# Designing a minibinder against a DUF4326 protein

Target, a DUF4326 domain-containing protein from Salipiger marinus: MTPRRIQVTRARPWRAEHPEAVIVARPTKWGNPFDYRAAAELGYGDGRGAAVDAFAGWLRGEDWGIPQGQTRASMAAKRVVIRRSLHELRGRDLACWCPLDGPCHADVLLRIANEEDGMTEKANTELTLEEWTERFTAHMVKMAGFTHFDDGAAVEDYAREVAPASWHDPLNREDGPETCAESDMDYWGED

Starting binder, 63 residues: SREEALARFKAEVEEMDRAKLGRTVRRLKRSLEEATAEGYRAMLRAMIALVEEELRRRAPKRR

Structure prediction before any mutation:
């Protein structure tokens, strides 16, 4: 049985039809902190679609776009509560007021709560700084195809110097040292 | 307004280190791939442009 979103209305007592569904609308902990006003003020545009898209990115860890009246810390705390509680939603129908033919943050929760686990992300976060730096450096040196920049600096020395900062950033740690090295290299020598 | 939000984001970008810039642009691009709302997509493209400009400014040059 595939869990689905259901719409709650006053016209029908939905609990009798869906006794195991979880309500994810405000004011529950599952509520979307990007209401329509917040999304508009952040420049995302008007409407439920922008608010839902912002919710999806935020829930995956994106730390930009702080709604007015919130702080980076308050938003991080809200995300932690949801992410630690996702097991409560796994395999369950989710109830919200949103029309079924339009976007809803419950669809984001359905997807994320029922995803396969992030085994690669966990392995990446378990690397020591030394292991991270070695893999980052080795990959960057290999992919560069040259040993020294035009100013004479060694690519290996550059890689060892810049690698630790990525290890200290939780989102970079999830993505892994090779991905971080490639991202840095994407912007070399463009001018 | 979008302009005000982009100005705040630009100020944040200027304070980020290279590693944070890199994961920020990478994650913005992932969000753009999944997003469907046109206004949000436009904002993501503008944010990506700001981060990429800063990354290019700070990157080592092959020349």
């Amino acid at each position: 049985m595939t869990p689905r979103r259901i719409q709650v209305t006053r016209a029908r007592p939905w609990r009798a039809e869906h006794p195991e569904a979880v309500i994810v609308a405000r004011p529950t902990k599952w509520g979307n902190p990007f209401d329509y006003r917040a999304a508009a003020e952040l420049g995302y545009g008007d409407g439920r679609g922008a608010a839902v898209d912002a919710f999806a990115g935020w829930l995956r860890g994106e730390d930009w776009g702080i709604p007015q009246g919130q702080t980076r810390a308050s938003m991080a705390a809200k995300r932690v509560v949801i992410r630690r509680s996702l097991h409560e939603l796994r395999g369950r129908d989710l109830a919200c007021w949103c029309p079924l033919d339009g976007p809803c943050h419950a669809d984001v929760l359905l997807r994320i709560a029922n995803e396969e686990d992030g085994m690669t992300e966990k392995a990446n976060t378990e690397l020591t700084l030394e292991e991270w730096t070695e893999r980052f450096t080795a990959h960057m040196v290999k992919m560069a195809g040259f040993t020294h920049f035009d100013d004479g600096a060694a690519v290996e020395d550059y890689a060892r110097e810049v690698a630790p900062a990525s290890w200290h950033d939780p989102l970079n740690r999830e993505d892994g040292p090779e991905t971080c090295a490639e991202s840095d290299m994407d912007y070399w020598g463009e001018d | 307004s979008r302009e005000e939000a982009l100005a705040r984001f630009k100020a944040e970008v200027e304070e980020m280190d290279r590693a944070k810039l890199g994961r920020t642009v990478r994650r913005l691009k992932r969000s753009l791939e999944e997003a469907t709302a046109e206004g949000y997509r436009a904002m993501l493209r503008a944010m990506i442009a700001l981060v990429e400009e800063e990354l290019r400014r700070r990157a080592p040059k092959r020349r």

The site combines acidic target residues such as D53, D63, D169 and D175 with aromatic ones such as Y44, W64 and Y187. The binder meets it with three helices, a loop between helices 2 and 3, and a C-terminal tail.

Every structure and verdict here is a model's prediction, with no laboratory measurement behind it. All mutations are in the binder, and each variant is built on and compared with the running best, initially the starting design.

## Helix 2 and the adjoining turn

What do R23Y and K29L do together? In helix 2, binder R23 forms salt bridges with target D63 and D169, while K29 hydrogen-bonds to target Y187.

Result: The variant is less likely to bind, by the model. Y23 lies against target G61, L171 and N172 without either salt bridge, and L29 only grazes Y187. Lost polar contacts probably matter, though either mutation could be responsible.

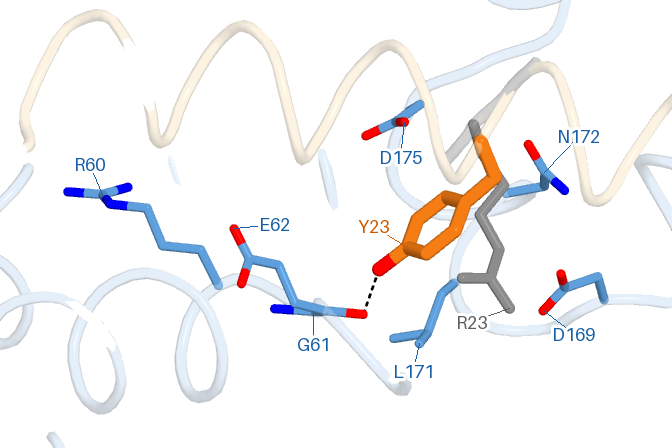
R23Y near target D169, L171 and N172, with the old side chain gray, the new one orange and target residues blue. Each close-up shows one of several predicted models, with close polar atoms joined by dashes; the description keeps to bonds found in a majority of the models.

How does R23K fare? Besides its salt bridges, the arginine packs against target D169, L171 and N172.

Result: Lysine is inferior by the score. It keeps both bridges but leaves N172, and binder R26 loses its packing against target D175 and T179. Charge alone seems insufficient, perhaps because arginine's flat guanidinium group also provides a packing surface.

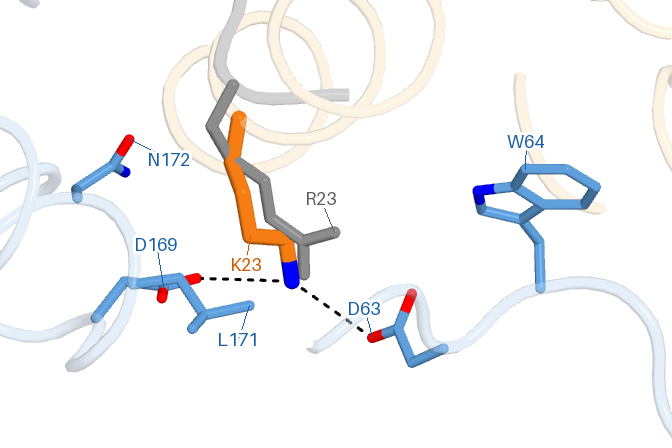
R23K with target D63, D169, L171 and N172.

What happens with A35R? This loop alanine rests against target D53.

Result: The mutation is predicted to destabilize the complex greatly. Despite their opposite charges, R35 hardly meets D53, and binder helix 1 loses contact with target L42 and G43. The long side chain may fit poorly and shift the binder.

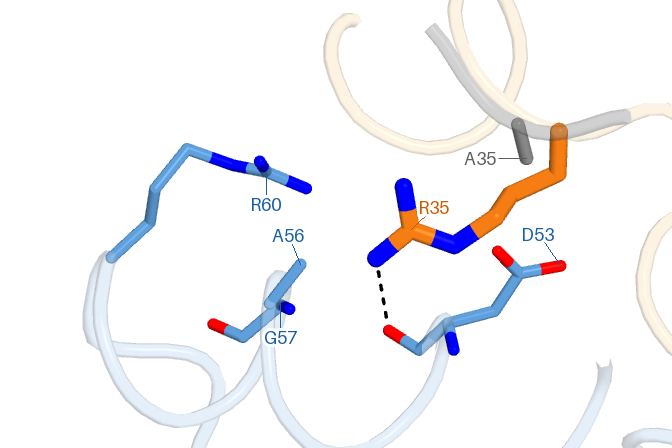
A35R with target D53, G57 and R60.

What about R27Q with Y40F? Binder R27 pairs with target E174 and D175 and hydrogen-bonds to the R60 and L171 backbones. Y40, in helix 3, packs against target Y44, A50, D53 and A54.

Result: By the model, binding becomes less likely. Q27 merely leans on target E62, whereas F40 keeps every contact but A50. Losing the arginine's network is the likelier cause, although the mutations are not tested separately.

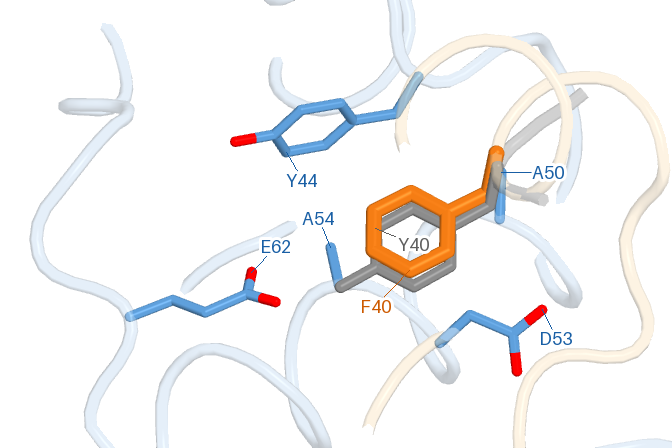
Y40F with target Y44, A50, D53 and A54.

How do R23L and R30Y compare? Both replace helix 2 arginines: R23 bridges to target D63 and D169, and R30 to target D175.

Result: The score rates the pair inferior. L23 touches only target L171, and Y30 moves against target R60. Binder K20 picks up D63, but apparently cannot make up for the charges removed from this acidic patch.

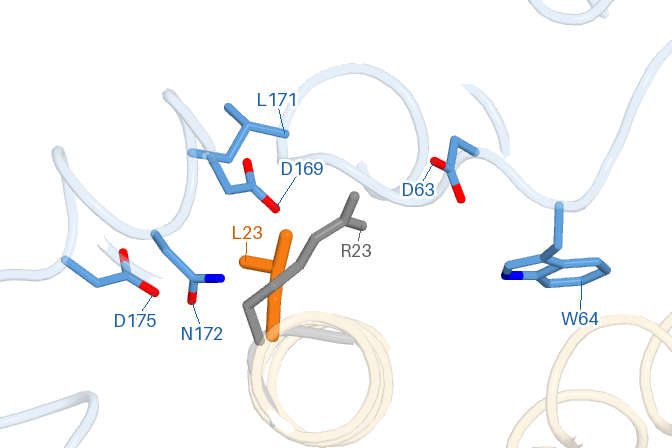
R23L with target D63, D169, L171 and N172.

## Helix 1, the loop and helix 3

What does R2Y change? At the start of helix 1, binder R2 packs against target G43 and hydrogen-bonds to its backbone.

Result: Predicted stability is about the same. Y2 finds no lasting partner, which suggests that the G43 contact contributes little.

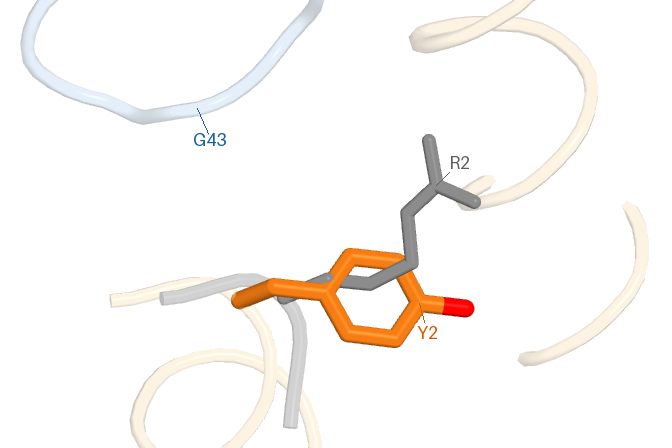
R2Y beside target G43.

What follows from A37T with E52D? Binder A37, in the loop, touches target G49 and A50 and hydrogen-bonds to D53 through its backbone. E52, in helix 3, packs against and hydrogen-bonds to target Y187.

Result: This variant is more likely to bind, by the model, and becomes the running best, carrying both mutations forward. T37 gives up A50 but adds a side-chain hydrogen bond to D53, while D52 keeps the Y187 contacts. The threonine hydroxyl is a plausible source of the gain, though the credit cannot be divided.

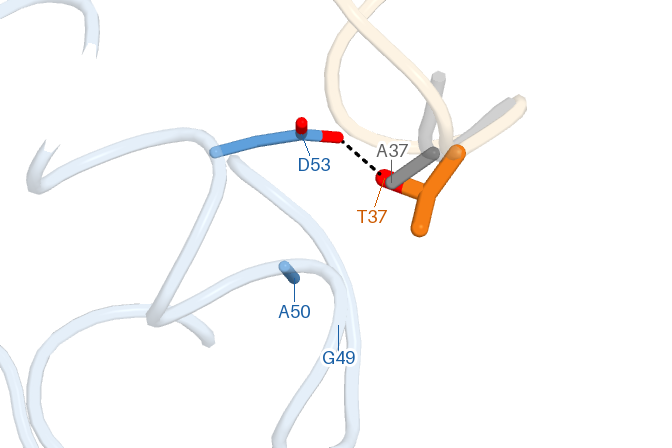
A37T with target G49, A50 and D53.

## The charged face of helix 2

How does R23M perform? Methionine is long and flexible but lacks the charge that R23 offers target D63 and D169.

Result: It is far inferior by the score. M23 still packs against target L171 and N172, but both salt bridges vanish. Taken with the lysine variant, this suggests that the position needs arginine's charge and shape together.

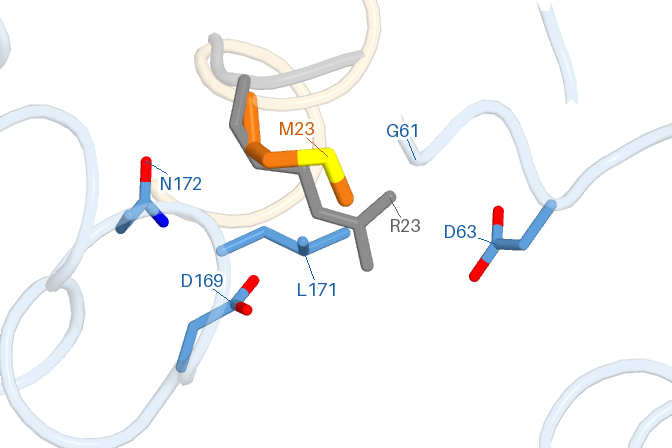
R23M with target D63, D169, L171 and N172.

What do R27K and E34K do? In the running best, binder R27 bridges to target D175 and hydrogen-bonds to the R60 and L171 backbones. E34, at the end of helix 2, pairs with target R60 and R111.

Result: Binding is far less likely, by the model, which cannot place the binder with confidence. There are thus no new contacts to interpret. Lysine offers fewer hydrogen-bond donors at 27 and could repel the target arginines at 34, so either may be at fault.

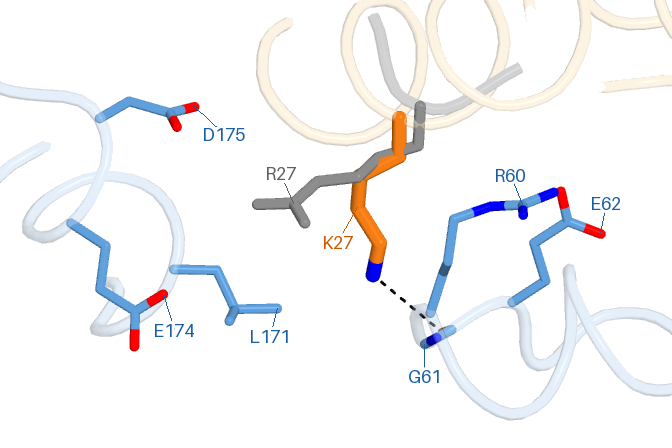
R27K with target R60, L171, E174 and D175.

## The flanking helices and the loop

What is the effect of R2E with L55E? Binder R2 contacts target G43, and L55, in helix 3, packs against target Y187.

Result: Together they are predicted to destabilize the complex. E2 scarcely reaches G43, while E55 keeps the Y187 packing and adds a hydrogen bond. Extra negative charge may be unwelcome against so acidic a target.

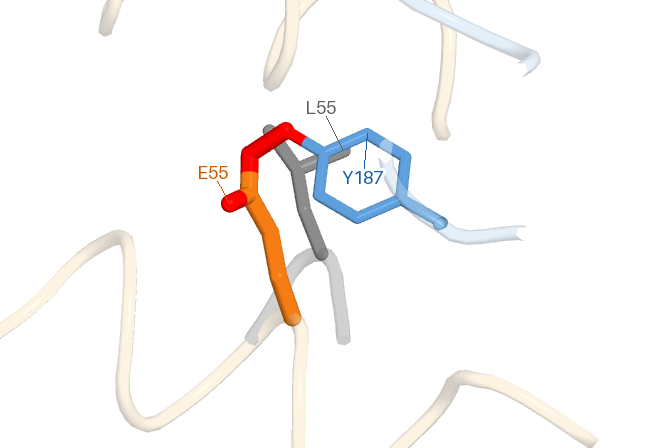
L55E beside target Y187.

How does T36Q turn out? This loop threonine hydrogen-bonds to target D53 through both backbone and side chain.

Result: Glutamine proves inferior by the score. Only the backbone bond survives, probably because threonine holds its hydroxyl close to the chain, where a longer side chain would overshoot.

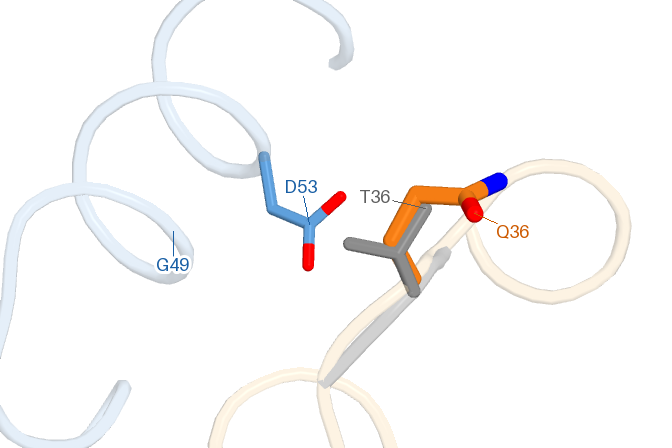
T36Q with target G49 and D53.

What about E4A with T37A? Binder E4, in helix 1, has no stable target contact, while T37 hydrogen-bonds to target D53 through backbone and hydroxyl.

Result: The model finds this variant less likely to bind. A4 also stays clear of the target, and A37 regains target A50, but the side-chain bonds from both 36 and 37 to D53 disappear. That supports a role for T37, although an indirect effect of E4A cannot be excluded.

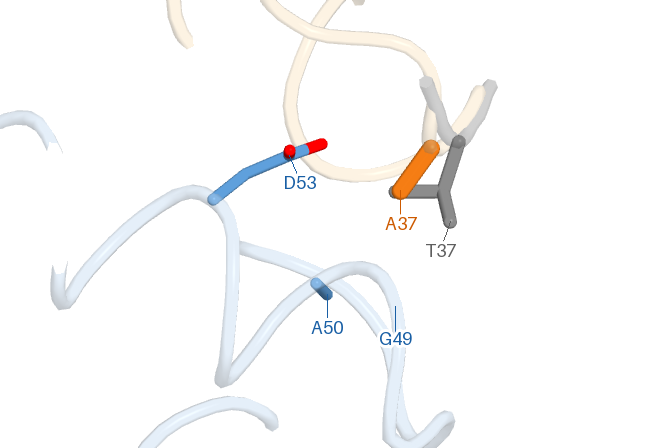
T37A with target G49, A50 and D53.

What does L55E do alone? The leucine it replaces rests on target Y187.

Result: The score is essentially level, and the running best keeps L55. E55 again packs against Y187 and hydrogen-bonds to it. This points to R2E, alone or in combination, as the trouble in the earlier pair. Since R2Y loses the G43 contact harmlessly, negative charge at position 2 is the likelier explanation.

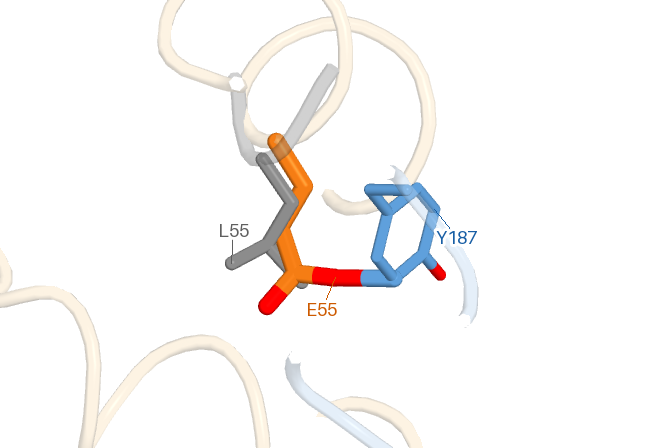
L55E as a single mutation, beside target Y187.

## Helix 2 near target S183

How does R26K compare? Binder R26 bridges to target D175, hydrogen-bonds to N172 and S183, and packs against D175, T179 and S183.

Result: A large destabilization of the complex is predicted. K26 keeps the salt bridge and the N172 bond but turns toward target L171, abandoning T179 and S183. Lysine's single amino group probably cannot span the partners that guanidinium reaches.

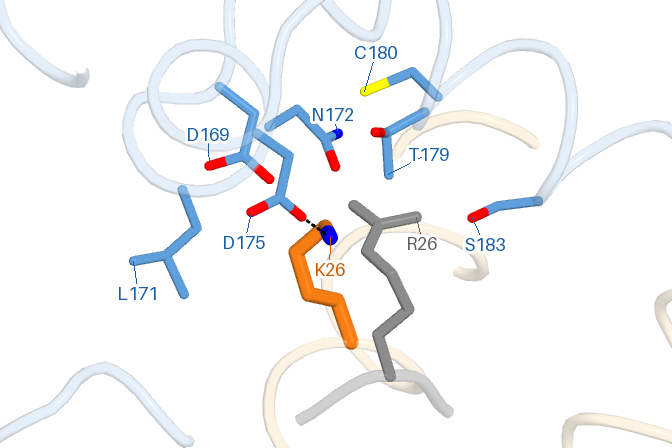
R26K with target N172, D175, T179 and S183.

What happens with G22L? This helix 2 glycine makes no consistent contact with the target.

Result: Leucine is predicted to stabilize the complex and joins the running best. L22 packs against target S183, D184 and Y187, and binder V25 regains contact with Y187. The side chain likely fills an empty space, and leucine also favors a helix more than glycine does.

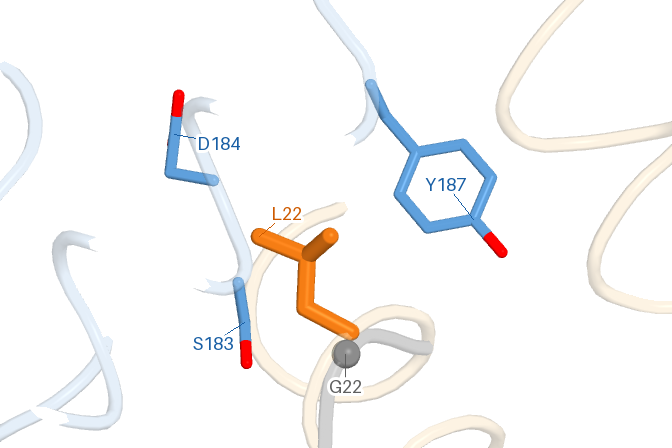
G22L with target S183, D184 and Y187.

What do L22F and P60S do together? Binder L22 sits against target S183, D184 and Y187, and P60, in the tail, against target Y158.

Result: The pair is inferior by the score. F22 touches the same residues as leucine, but binder V25 and D52 lose their packing against Y187, and S60 has no steady partner. The ring may crowd its neighbors, or the tail may loosen without proline.

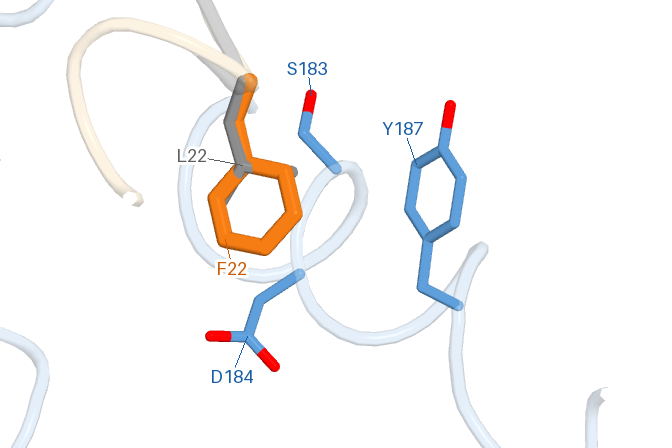
L22F with target S183, D184 and Y187.

## The whole interface

The overall best carries G22L, A37T and E52D. By the model, it is far more likely to bind than the starting design, and its interface is predicted with confidence.

Final binder: SREEALARFKAEVEEMDRAKLLRTVRRLKRSLEEATTEGYRAMLRAMIALVDEELRRRAPKRR

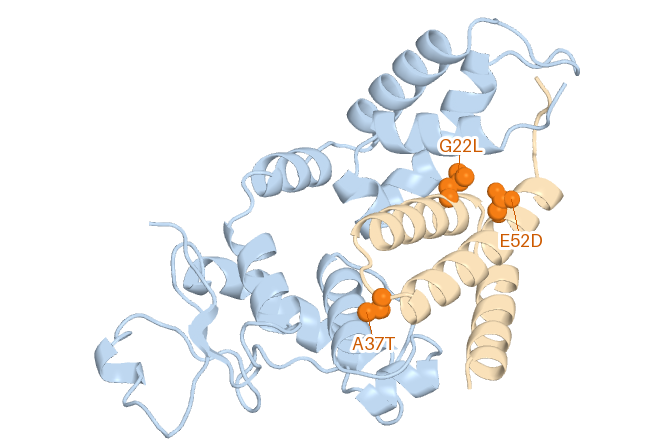
The final complex, with the target pale blue, the binder pale orange and side chains that differ from the start as orange spheres.

The predictions favor an arginine-rich helix 2 against the target's acidic patch. Binder R23 serves target D63 and D169, and R26 serves N172, D175 and S183; lysine matches neither. R27, facing target E174 and D175, also looks worth keeping, though it is only ever changed alongside another residue.

They also favor leucine at binder position 22, against target S183, D184 and Y187, and short hydroxyl side chains at 36 and probably 37, facing target D53. Position 55 accepts leucine or glutamate, position 2 tolerates tyrosine, and the separate contribution of D52 remains unknown.

The modelled results argue against uncharged residues at binder position 23, a long side chain like arginine at 35, and probably negative charge at 2. With less certainty, they discourage lysine at 34, which faces target R60 and R111.